Designing a nanobody against a PIN family toxin

The surface this nanobody covers is formed mainly by helices, with greasy side chains lying among glutamates and asparagines. It belongs to a putative PIN family toxin, part of a toxin-antitoxin system from a Solirubrobacterales bacterium. All structures here are computed, so every effect on binding is a prediction rather than a measurement.

Target: MTLRALCDTNVLVSAFIAGGPPSRVIESSIEGRVELVLADPVLGELERVLNLKLGFEPERVRNITALLINISVAQIGAPTQPVEAITGDLDDDVVLACGVNAGVHVIVSGDRRHMLPVREHSGIRIISPQALLAELLGEQ

Starting nanobody: EVQLVESGGGLVQAGGSLGLSCSASGLTSSILMYGWYRQAPGKQREFVARISKSGSAKYADTVKGRFTISRDNAKNTVYLQMNSLKPEDTAVYYCSSIIKGFELYWGQGTLVTVSS

Computed backbone of the complex, before any changes:
């Protein structure tokens, strides 16, 4: 059984900027060891951060977005229902709701303040990129 | 600059077979994944097949059992063997690649025409 994972914006940004464990999660998705699910709110924020905060040219932003869609197994839209207040952060609550709507097994985040302390919501585990990679190696 | 060049397109009768290849040059790093996409006139580009560095392959439902993707890592080349071709397989076929560092590249396409 292959895990379905939704990465938060910062994990995706880190994968393209810094490398390390976030980039290895993306490589694992390319190899089919984990199934990447994309959420439209996360993709929208990713595009804004890459272009407006990090200064990426629009063509490179489009290339990154196209790549993520290309390797993903599903893309989920923004929630149409009111979002539960779980994390203490509205944007993070939207990410949780997307994960629930998509039926993912894990949400991948490095956010020690709002996301990681939740640990689990609606059967979905919230774990770090490092923890996901360790779990994938354990299943070898 | 990374360049992808497709070859092997042409005219083929329905029920026939055709092999496509795509060679990558100008690489700055290794290729993590190759893909094949196609676009029929007036339609959106659609996924056909992809293959990871380790050889893990995925196919669109419309081509499963008829098409086979393979790669030769030493030659930086990806292949698409198309069997039991149908007129609806007529399209421009595009090669894609994702290199380490996560950049996506596209070829210019090769035309496949399947006559009835």

Numbering runs sequentially along each chain, without an antibody scheme. Of the nanobody's binding loops, CDR1 starts against target Ile30, CDR2 meets target Glu31, Asn70 and Ile71, and CDR3 reaches across target residues including Phe16, Ile26 and Leu67. Each step makes swaps in the running best and is compared with it.

Step 1. What do S54I in CDR2 and L104Y in CDR3 do?

Result: Predicted binding is sharply reduced. Binder Ser54 hydrogen bonds to target Glu31, whereas isoleucine, lacking a hydroxyl, rests against target Arg33. Binder Ser52 loses its Glu31 bond too. The new tyrosine retains leucine's contact with target Leu67, but not its Ala66 packing or backbone bond to Asn63. Either swap could be responsible.

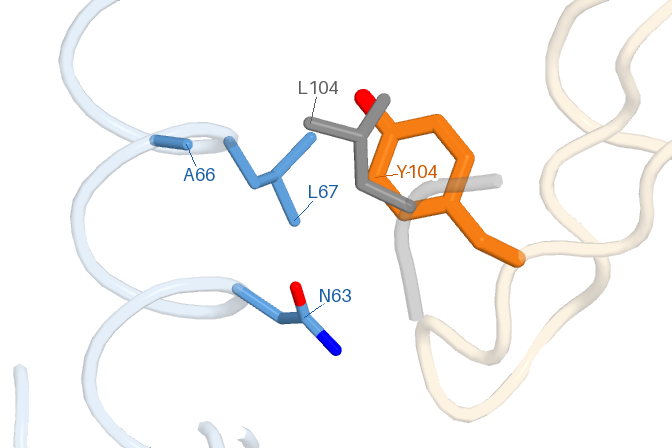
L104Y beside target Asn63, Ala66 and Leu67, with the old side chain gray, the new one orange and target residues blue. These views use one predicted model apiece and draw its polar contacts as dashes; the text follows the consensus of the predictions, so the two can differ.

Step 2. How do K58I in CDR2 and F102L in CDR3 fare?

Result: The predicted effect is negative. Binder Phe102 lies against target Phe16, Ser23, Ile26, Glu27 and Ile30, while the smaller leucine reaches only Phe16 and Ile26. Binder Ser52 again loses its bond to target Glu31. Since binder Lys58 only grazes target Val73, losing the ring probably matters more than losing the lysine.

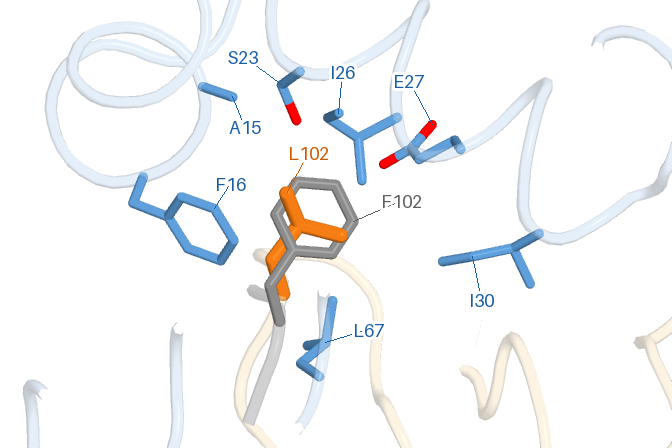
F102L among target Phe16, Ser23, Ile26, Glu27 and Ile30.

Step 3. What happens with R50K and S52R, both in CDR2?

Result: The pair is predicted to destabilize the complex greatly. Binder Lys50 preserves arginine's hydrogen bond to the target's Asn70 backbone but gives up packing against Ile71. Binder Arg52 bonds to the target's Ile30 backbone instead of Glu31, and binder Ser54 also loses a Glu31 bond. Arginine may be too bulky for this arrangement.

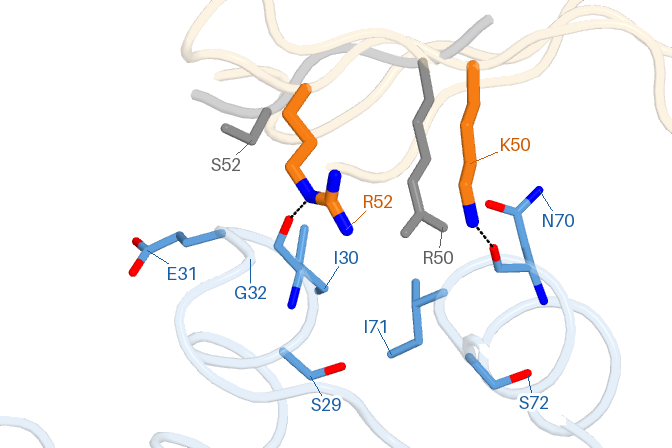
S52R and R50K near target Ile30, Glu31, Asn70 and Ile71.

Step 4. What if F102L comes with K58R?

Result: Predicted binding is reduced. Binder Leu102 touches target Ala15, Phe16, Ser23 and Ile26 but misses Glu27 and Ile30, while binder Arg58 merely brushes target Asn70. Binder Leu104 also loses its bond to target Asn63. A decline with either replacement at position 58 points toward F102L as the cause.

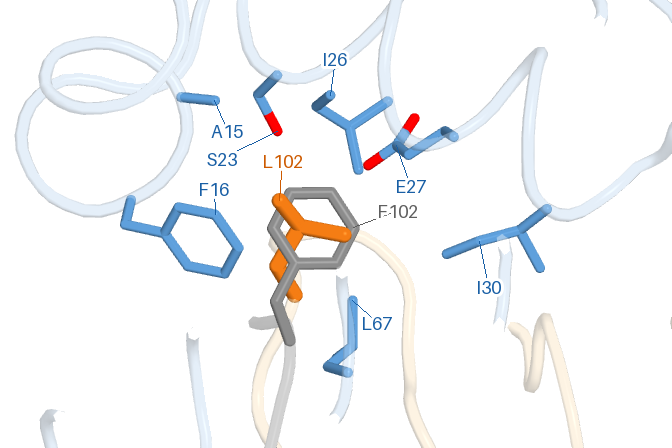
F102L with target Ala15, Phe16, Ser23, Ile26 and Ile30.

Step 5. What follows from L32T in CDR1 and F102S in CDR3?

Result: The predicted effect is strongly negative. Binder Leu32 and Phe102 both cover target Ile30, and both become smaller and more polar. The variant cannot be placed reliably on the target, so its contacts are unknown, but lost hydrophobic packing is a plausible reason.

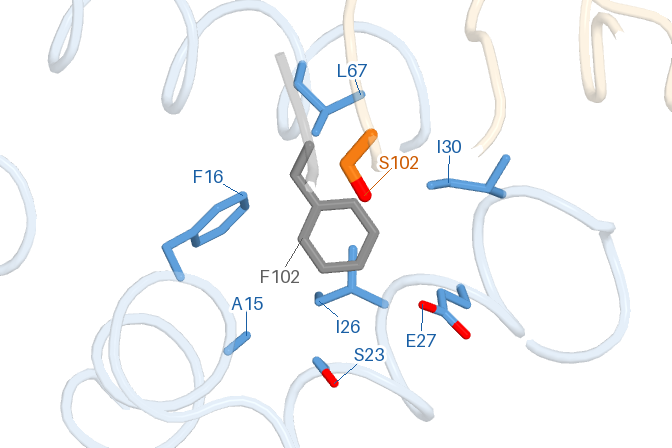
F102S and target Phe16, Ile26 and Ile30.

Step 6. How about S56K in CDR2 with F102T in CDR3?

Result: Predicted binding is greatly reduced, and no dependable binding geometry emerges. Binder Ser56 only skims target Glu31 in the running best, so suspicion falls on the threonine, which is much too short to span the same surface as phenylalanine.

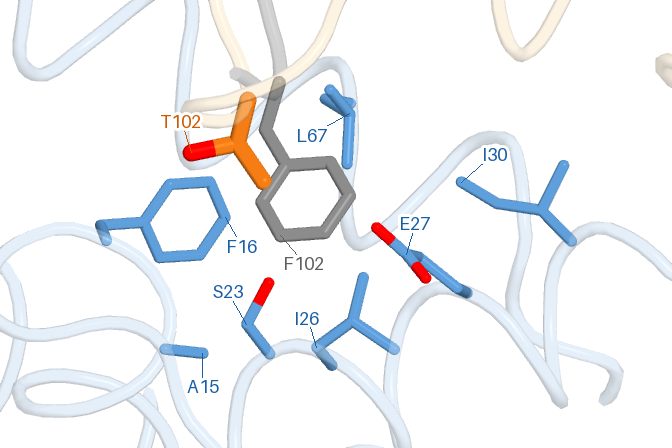
F102T alongside target Phe16, Ile26 and Ile30.

Step 7. What comes of L32F in CDR1 and K53S in CDR2?

Result: These swaps are predicted to destabilize the complex severely, leaving the nanobody's position uncertain. A rigid ring may not fit where binder Leu32 meets target Ile30. Binder Lys53 hardly contacts target Glu31, though replacing it could still affect the loop.

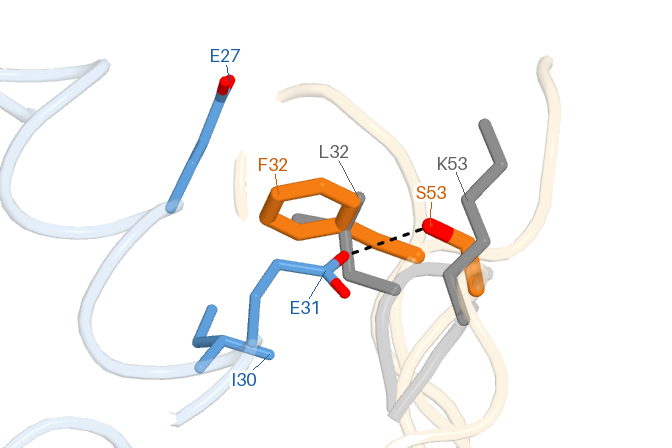
L32F and K53S near target Glu27, Ile30 and Glu31.

Step 8. What do M33L in CDR1 and K58L in CDR2 do?

Result: Predicted binding is improved, and this becomes the running best. Binder Leu33 keeps methionine's contact with target Ile30 but leaves Ile71, whose backbone gains a hydrogen bond from binder Arg50. Binder Leu58 makes no lasting contact. The shorter side chain at 33 may let the arginine settle differently, although neither swap is tested alone.

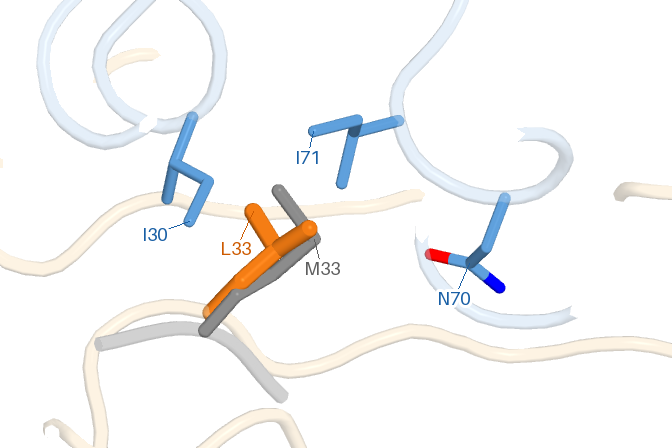
M33L beside target Ile30, Asn70 and Ile71.

Step 9. How does the design respond to F102K and E103P in CDR3?

Result: Predicted binding is steeply reduced, with no trustworthy placement. In the running best, binder Phe102 adds a backbone bond to target Arg60 to its packing, while binder Glu103 makes only glancing contacts. Lysine would bring charge to a largely greasy site, and proline may distort the loop.

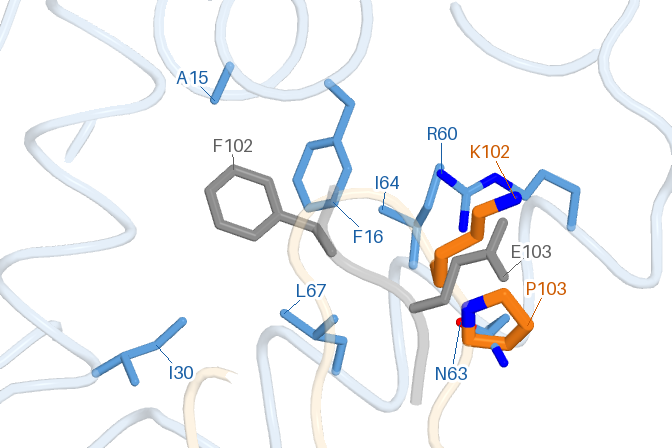
F102K and E103P laid onto the earlier design's pose, near target Phe16, Ile30, Arg60, Asn63 and Leu67.

Step 10. What about I98F and F102W, which enlarge CDR3 side chains?

Result: The predicted effect is strongly negative. Binder Phe98 touches target Leu67 as isoleucine does. Binder Trp102 reaches target Leu67 but loses Ser23 and the Arg60 bond. Hydrogen bonds to target Asn63 and Ile71 also disappear, though one forms to Glu31. The added bulk may shift the nanobody out of its fit.

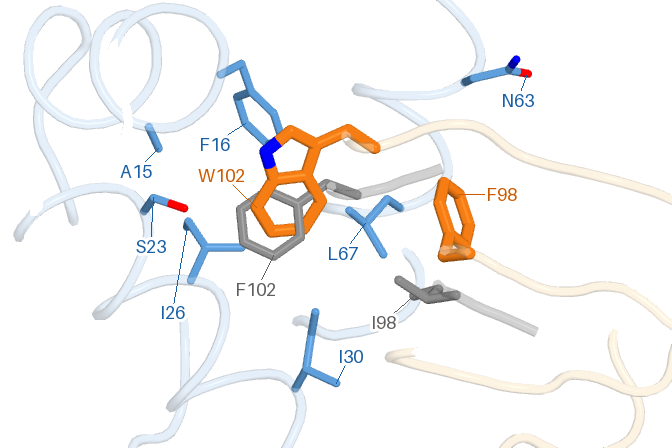
F102W and I98F among target Phe16, Ile26, Ile30, Asn63 and Leu67.

Step 11. Where do R50P in CDR2 and E103Y in CDR3 lead?

Result: They are predicted to destabilize the complex greatly, and its arrangement is unresolved. Proline cannot reproduce the hydrogen bonds from binder Arg50 to the backbone of target Asn70 and Ile71. That seems a likelier cause than replacing the binder's lightly engaged Glu103.

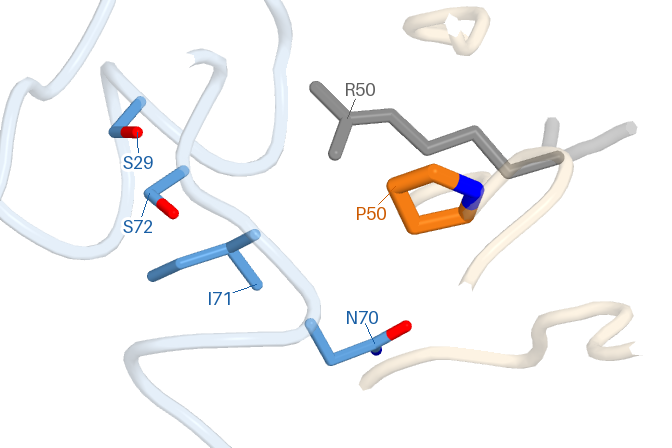
R50P with target Asn70, Ile71 and Ser72.

Step 12. What is the effect of S56F in CDR2 and I98Y in CDR3?

Result: Predicted binding is essentially unchanged, so neither swap is kept. Binder Phe56 lies against target Glu31 and Gly32, where serine makes little contact. Binder Tyr98 retains the packing against target Leu67 and adds hydrogen bonds to the Asn63 and Leu67 backbone. However, binder Arg50, Phe102 and Leu104 lose bonds to target Ile71, Arg60 and Asn63, respectively, perhaps cancelling the gains.

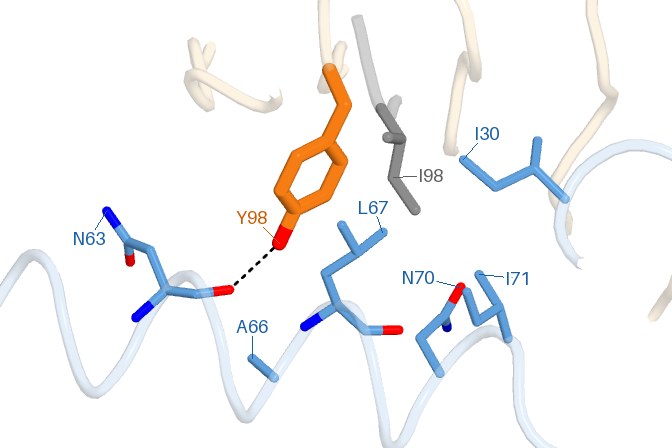
I98Y beside target Asn63, Ala66, Leu67 and Asn70.

Step 13. How do the CDR2 neighbors S52R and K53Y fare?

Result: Predicted binding is sharply reduced, and the new contacts cannot be read with confidence. The swaps remove the binder's Ser52 hydroxyl, which bonds to target Glu31, and put large side chains next to each other, possibly crowding the loop.

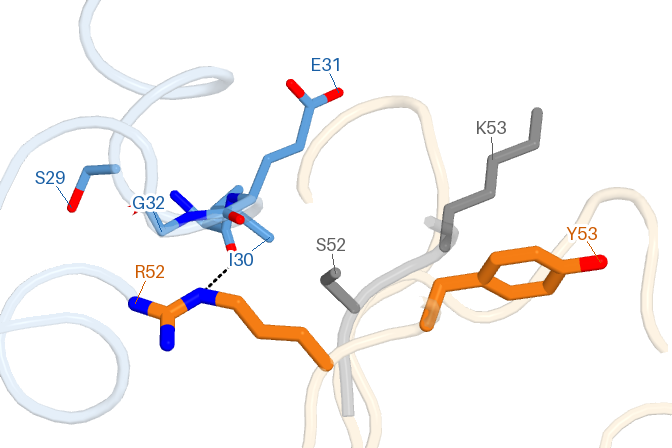
S52R and K53Y near target Ile30, Glu31 and Gly32.

Step 14. What happens when CDR2 takes R50E and S54A?

Result: The predicted effect is heavily negative, with no reliable bound arrangement. Unlike arginine, a charged glutamate cannot donate hydrogen bonds to the target backbone at Asn70 and Ile71, and alanine has no hydroxyl for target Glu31. Both losses may contribute.

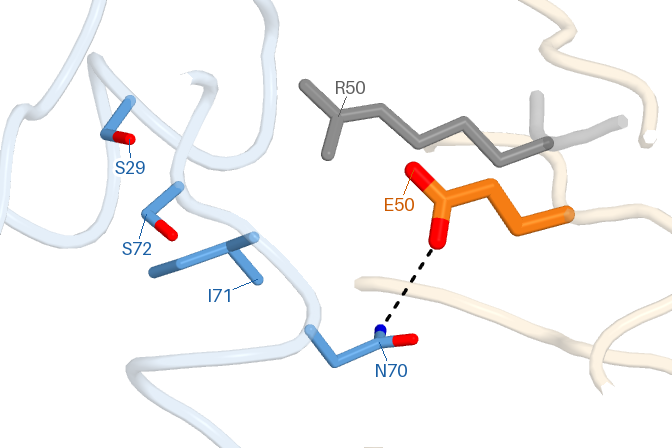
R50E alongside target Asn70, Ile71 and Ser72.

Step 15. What comes of K53L in CDR2 and G101T in CDR3?

Result: The pair is predicted to stabilize the complex and joins the running best. Binder Leu53 only grazes target Glu31, as lysine does, and binder Thr101 lacks even glycine's faint contact with target Arg60. The contacts do not explain this gain.

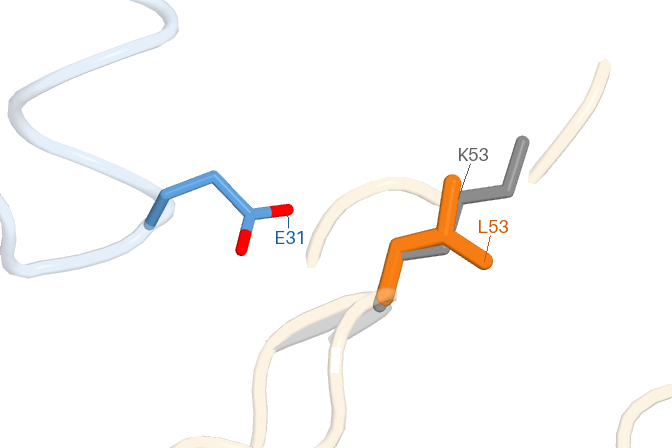
K53L next to target Glu31.

Step 16. What if CDR2 carries both S52R and S54R?

Result: Predicted binding is greatly reduced. The serines' hydrogen bonds to target Glu31 vanish. Binder Arg52 bonds to the backbone of target Ile30 instead, and binder Arg54 ends up near target Arg33, where like charges probably repel. A nearby glutamate does not guarantee a salt bridge.

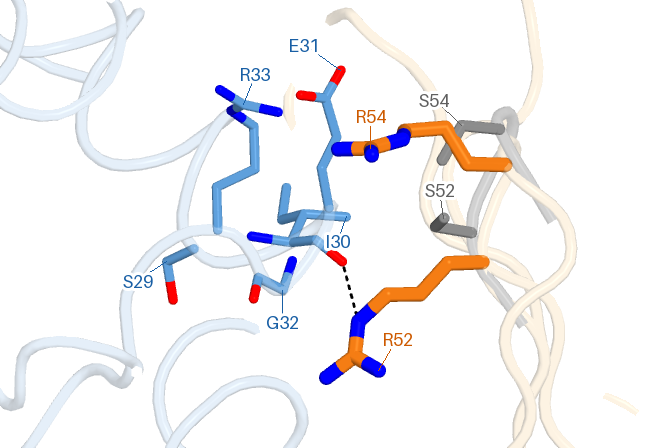
S52R and S54R near target Ile30, Glu31, Gly32 and Arg33.

Step 17. How about S56R and L58K in CDR2?

Result: The predicted effect is positive, and both swaps are kept. Binder Arg56 brushes target Thr2 and Gly32 as well as Glu31, while the restored binder Lys58 skims target Val73. Binder Tyr37 loses packing against target Asn70, and binder Arg50 loses its bond to target Ile71. These contacts offer no clear explanation, though added positive charge may suit the nearby acidic surface.

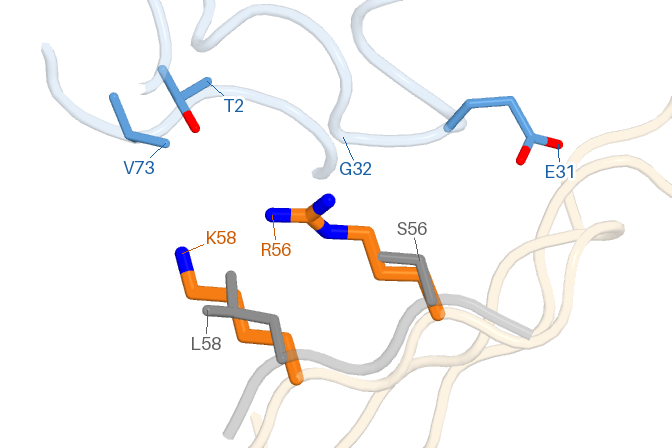
S56R and L58K with target Thr2, Glu31, Gly32 and Val73.

The best design overall comes from step 17. It differs from the start by M33L, K53L, S56R and G101T, and its predicted binding is greatly improved, with a confidently modelled interface.

Final nanobody: EVQLVESGGGLVQAGGSLGLSCSASGLTSSILLYGWYRQAPGKQREFVARISLSGRAKYADTVKGRFTISRDNAKNTVYLQMNSLKPEDTAVYYCSSIIKTFELYWGQGTLVTVSS

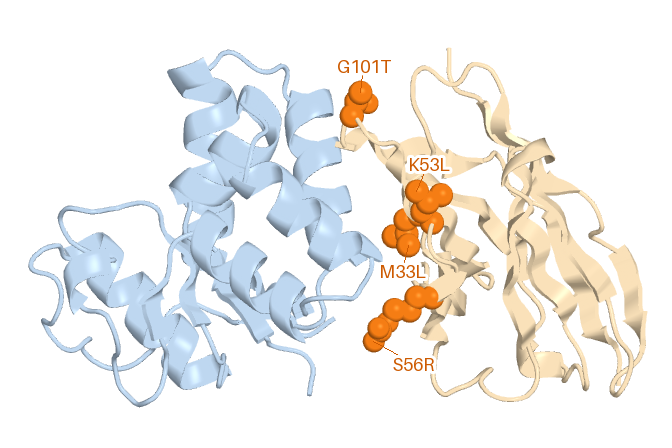
The final complex, with the target pale blue, the binder pale orange and side chains that differ from the start as orange spheres.

For this target, the predictions favor phenylalanine at binder position 102, lying across target Phe16, Ile26 and Ile30. Every variant replacing it fares worse, though each carries another swap too. Around it, they favor medium-sized aliphatic side chains: binder Leu32 and Leu33 against target Ile30, and binder Ile98 and Leu104 against target Leu67.

Among the polar contacts, they favor small hydroxyl side chains at binder positions 52 and 54 for target Glu31, and binder Arg50 for the backbone of target Asn70. In the final model, the binder's framework Tyr37 also bonds to target Asn70, and binder Lys100 forms a salt bridge with target Glu27, though neither position is varied.

The predicted gains come with a conservative swap at binder position 33 and changes at the fringe of the interface, such as 53, 56 and 101. The predictions favor exploring there, while avoiding bulky residues at 52 and 54, the loss of arginine at 50, and smaller, larger or charged substitutes for phenylalanine at 102.